Client: The target is a DUF1292 domain-containing protein from Anaerococcus, possibly just one domain of it: MNSIFLLDENNNEVEFNIVDTFGIDDKNYAALKKIGDDMIMILEVYNTNDLINFKTIEDSNELNEIIEFYEEMKREKDEH

The starting design is a 73-residue minibinder: NPGDKLVNAFIVQNDEGYRQSLDVYEDEDGELTYIYSFLYRAPGEEEFEVLEEEELTHEEAVARYREMWELLL

How does it sit?

Consultant: Its first strand pairs with the target's opening strand, backbone to backbone, while its helix lies across the target's I4, I18, L51, I52 and F54. All structures and binding outcomes here are predictions from modeled complexes, not measurements. This design is the baseline until a mutant surpasses it.

Client: Binder I11 pairs with target F5, D15 bonds to target M1's backbone, and L72 nestles among target N2, S3, I4 and I18. Should I expect I11S, D15N and L72K to boost binding?

Consultant: No, expect a steep decline. No reliable binding arrangement emerges. Losing two hydrophobic side chains may be responsible, but the replacements' effects are entangled.

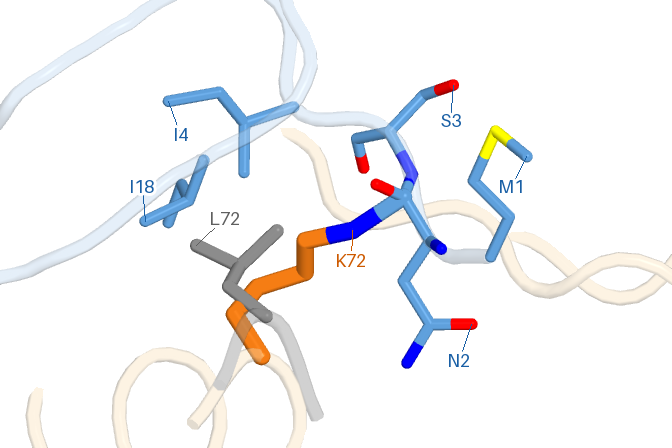
L72K beside target M1, N2, S3, I4 and I18, with the old side chain gray, the new one orange and target residues blue. These views use one predicted model apiece and draw its polar contacts as dashes; the text goes by what most predictions agree on, which may be fewer bonds.

Client: Binder N8 hydrogen-bonds to target N53, while V12 and L71 touch target N2, L71 also through a backbone hydrogen bond. How do N8V, V12L and L71H alter the interaction?

Consultant: It is predicted to be greatly diminished, and the binder's placement becomes uncertain. Valine lacks asparagine's hydrogen-bonding side chain, one possible cause.

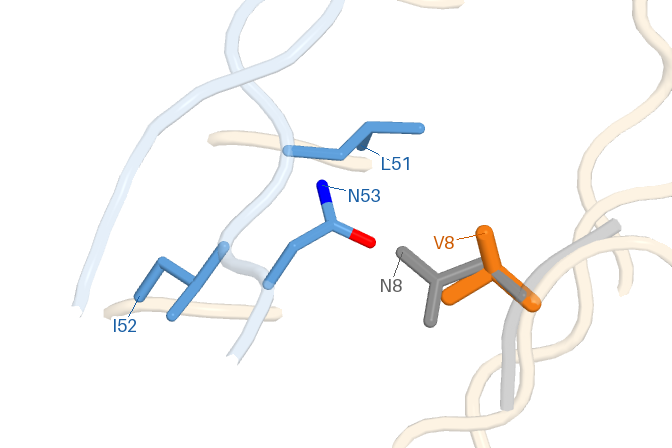
N8V near target L51, I52 and N53, with the mutant overlaid on the baseline's pose.

Client: Binder I11 rests against target F5, V62 against target D50, and L72 against target I4 and its neighbors. What do I11L, V62R and L72Q do to the complex's strength?

Consultant: They weaken it sharply in the prediction, leaving no dependable fit. Glutamine may be too polar beside the target's isoleucines, though the other replacements could contribute.

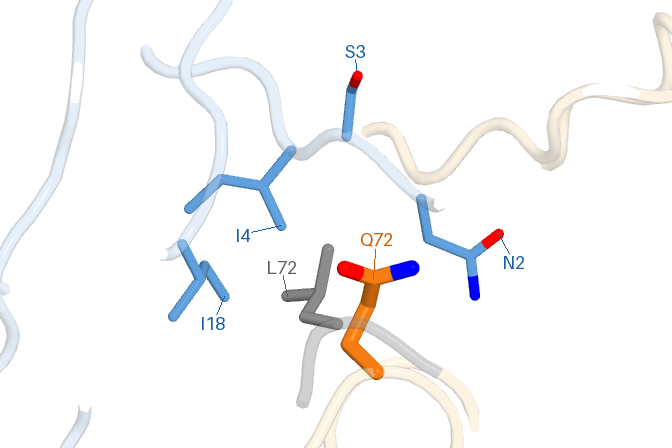
L72Q with target N2, S3, I4 and I18.

Client: Binder Y34 leans on target L51, H58 grazes target N49 and D50, and W69 covers target I18, I52 and F54. How would binding shift with Y34L, H58K and W69I?

Consultant: It would likely weaken greatly, and the model cannot settle on a placement. Two broad aromatic side chains shrink at once, plausibly leaving hydrophobic surface uncovered.

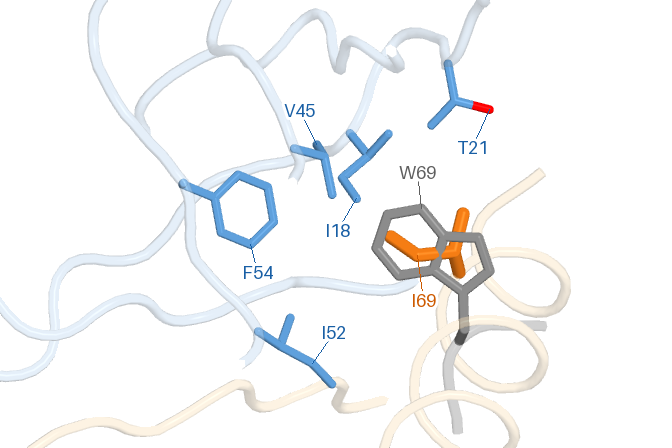
W69I with target I18, T21, V45, I52 and F54.

Client: If the binder carried only L72K, changing the leucine against target N2, S3, I4 and I18, would binding get stronger?

Consultant: No, it is predicted to become far weaker, with no trustworthy arrangement. A charge probably suits this hydrophobic spot poorly. This replacement alone could account for the first mutant's decline.

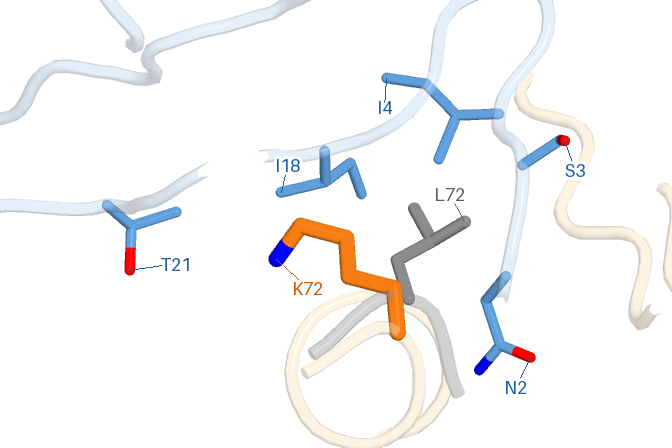
L72K with target N2, S3, I4, I18 and T21.

Client: Binder V12 touches target N2, L32 brushes target N49, and H58 skims target N49 and D50. What's the binding outcome of V12A, L32R and H58Q?

Consultant: A large predicted reduction, without a clear docking position. Such modest contacts hardly explain it. Arginine replacing a strand leucine might disturb the binder's own fold.

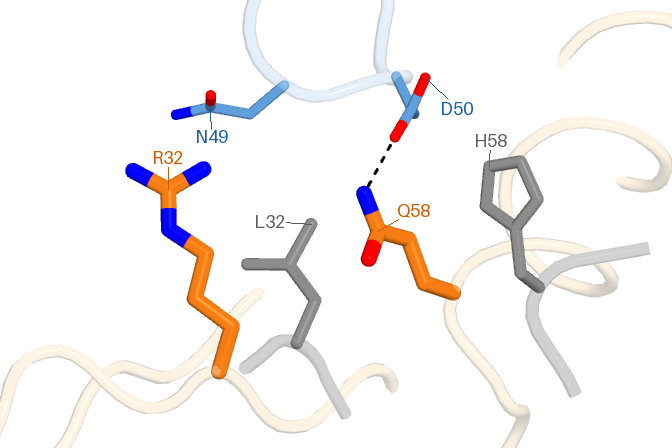
H58Q and L32R near target N49 and D50.

Client: Binder D15 bonds to target M1's backbone, Y34 meets target L51, and V62 meets target D50. Should I expect D15S, Y34D and V62N to boost binding?

Consultant: No, expect a decline. Binder S15 only brushes target M1, D34 has no lasting contact, and N62 still meets target D50. Binder H58 gains a hydrogen bond to that aspartate, apparently too little to offset the losses.

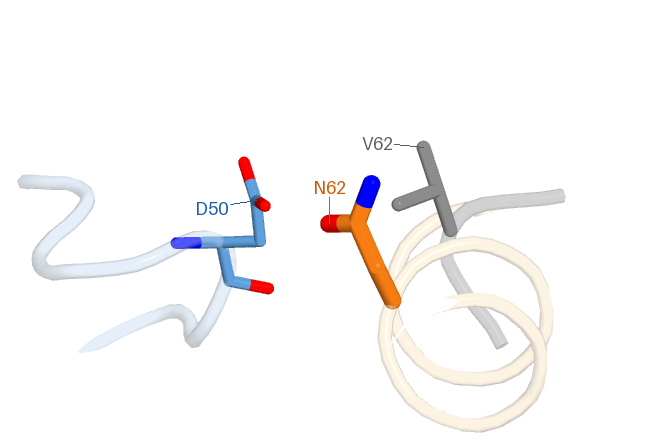
V62N beside target D50.

Client: Binder R19 forms a salt bridge with target E13. How does R19Q alter the interaction?

Consultant: It is greatly diminished in the model, and no convincing complex forms. Neutral glutamine cannot make a salt bridge, suggesting that the charge pair helps anchor the binder.

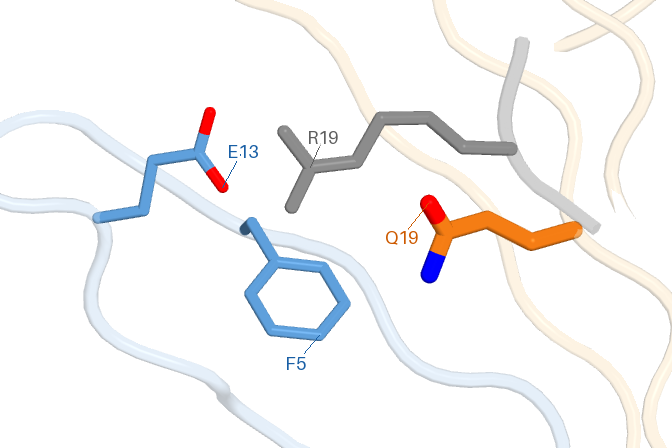
R19Q with target F5 and E13.

Client: Binder Q13 pairs with target S3's backbone and lies against target F5. What does Q13I do to the complex's strength?

Consultant: It is predicted to weaken it severely, leaving the placement unresolved. Isoleucine retains the backbone groups needed for pairing, so its branched, nonpolar side chain may fit worse than flexible glutamine.

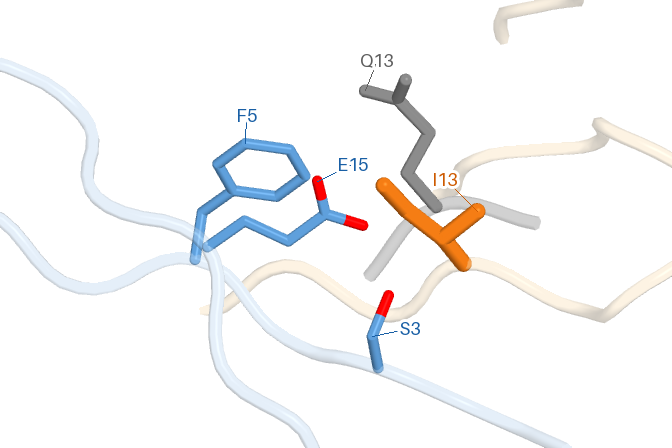
Q13I with target S3, F5 and E15.

Client: Binder V12 and L71 flank target N2, and V62 touches target D50. How would binding shift with V12R, V62R and L71M?

Consultant: It would likely weaken greatly, with no credible arrangement. Arginine near an aspartate looks attractive, but two long, charged side chains may crowd sites that held valine. No single cause is isolated.

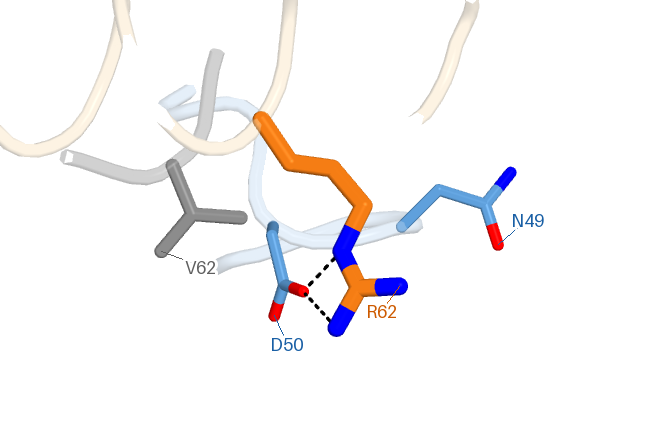
V62R near target N49 and D50.

Client: Binder F10 and L72 both contact target I4, and D15 bonds to target M1. If the binder carried F10Q, D15F and L72E, would binding get stronger?

Consultant: No, expect it to be much weaker, with the docking in doubt. Both hydrophobic partners of target I4 turn polar, a plausible reason.

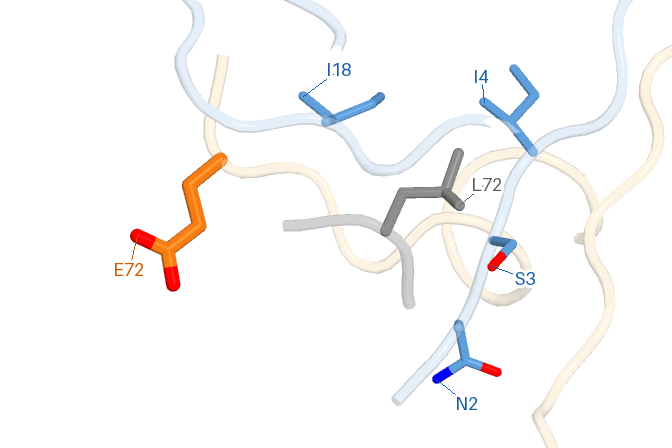
L72E near target N2, S3, I4 and I18, with the mutant overlaid on the baseline's pose.

Client: Binder L71 rests against target N2 and hydrogen-bonds to it through its own backbone. What's the binding outcome of L71R?

Consultant: A large predicted reduction, with no dependable placement. Arginine could still offer that backbone bond, so its length or charge may be the trouble.

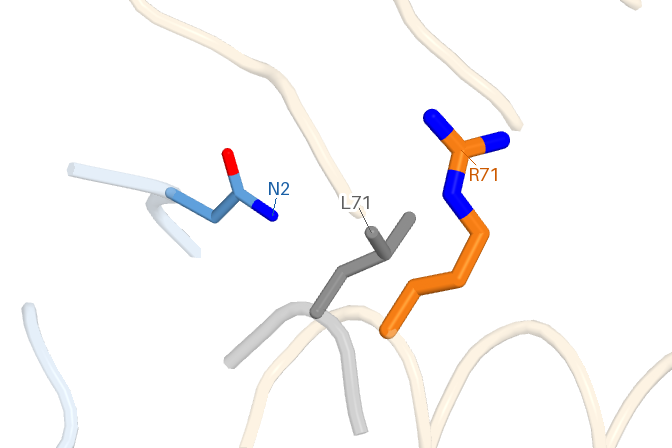
L71R beside target N2.

Client: Should I expect L71M, at that same contact with target N2, to boost binding?

Consultant: No, expect a decline, though milder than with arginine. The backbone hydrogen bond survives, but the close packing goes. Leucine's shape seems to matter along with its hydrophobicity.

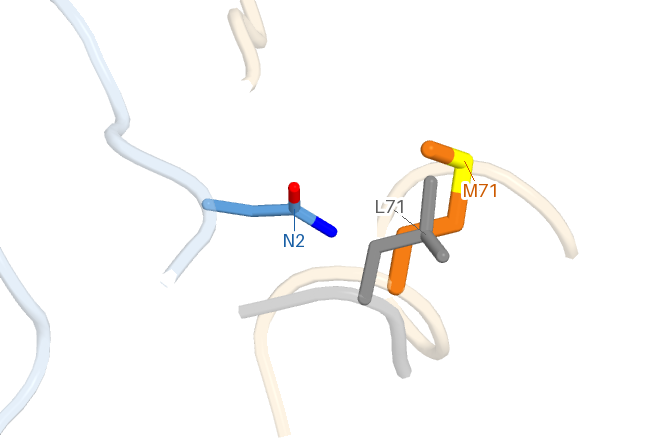
L71M beside target N2.

Client: Binder S21, in the second strand, has no persistent target contact. How does S21I alter the interaction?

Consultant: It is predicted to be enhanced, and this mutant becomes the baseline. Binder I21 makes no lasting contact either, so contacts don't explain the gain. Isoleucine favors strands and may steady the binder's sheet.

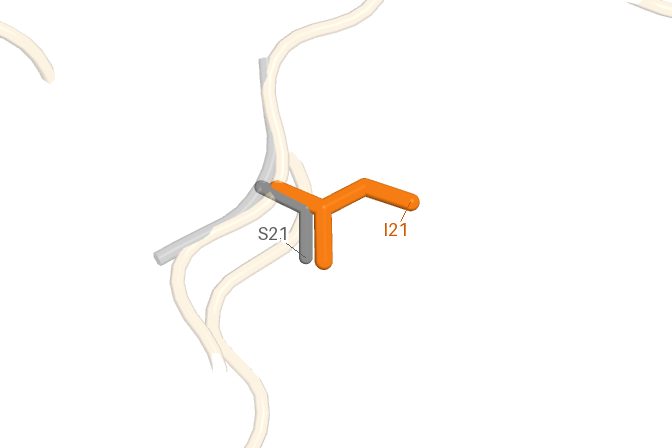
S21I, with no target residue close enough to show.

Client: Binder D29 and R64 make no sustained target contact, while Y65 lies against target L51 and I52. What do D29N, R64M and Y65R do to the complex's strength?

Consultant: They strengthen it greatly in the prediction and join S21I in the baseline. Binder R65 keeps tyrosine's contacts and adds a hydrogen bond to target I52's backbone. Binder V62 now reaches target L51, and W69 reaches target T21, while N29 and M64 stay off the interface. Arginine's hydrocarbon stem and polar tip offer a plausible explanation, but the credit belongs to the set.

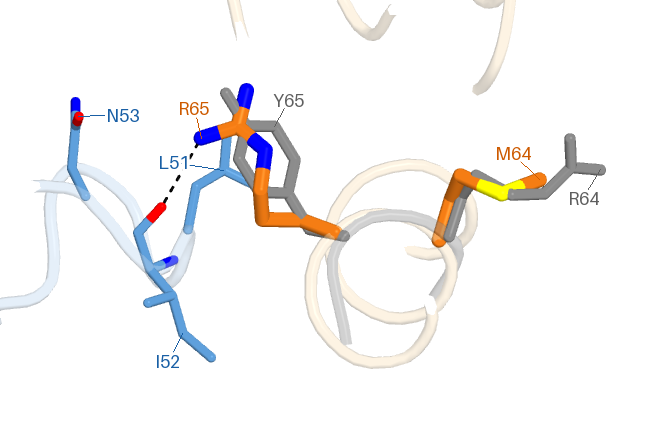
Y65R and R64M with target L51, I52 and N53.

Client: How would binding shift if this baseline took on R19H, changing the arginine that pairs with target E13?

Consultant: It would likely weaken greatly, with no reliable complex, so the baseline stands. Histidine is shorter and mostly neutral. Like glutamine, it probably cannot sustain the salt bridge.

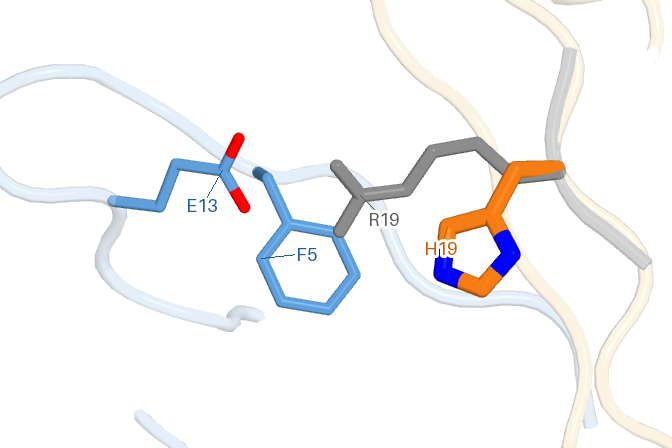
R19H near target F5 and E13, with the mutant overlaid on the baseline's pose.

Client: Which design comes out best?

Consultant: The one carrying S21I, D29N, R64M and Y65R, with a confidently modeled interface and far better predicted binding than the start: NPGDKLVNAFIVQNDEGYRQILDVYEDENGELTYIYSFLYRAPGEEEFEVLEEEELTHEEAVAMRREMWELLL

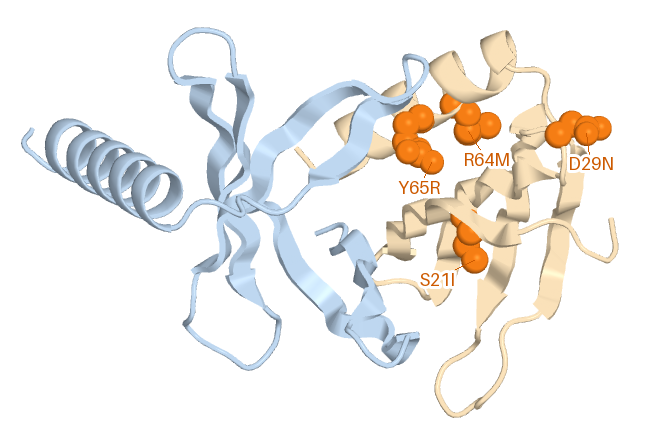
The final complex, with the target pale blue, the binder pale orange and side chains differing from the start as orange spheres.

Client: What does this target want from a binder?

Consultant: The predictions favor a strand paired with target F5 and S3 through binder I11 and Q13, and an arginine at binder position 19 facing target E13. Along the helix, they favor leucine at 71 beside target N2 and at 72 against target I4 and I18.

With less direct evidence, they favor arginine at binder position 65, lying along target L51 and I52 and bonding to the latter's backbone. The best design also keeps hydrophobic F10, Y34, V62 and W69 against the target, and N8 bonded to target N53, though none was changed alone. Away from the interface, strand-friendly isoleucine at 21 is predicted to help.

The predictions argue against losing the charge at binder position 19, putting isoleucine at 13, swapping leucine 71 for arginine or methionine, and placing charged or polar side chains at 72, where the target offers hydrophobic surface.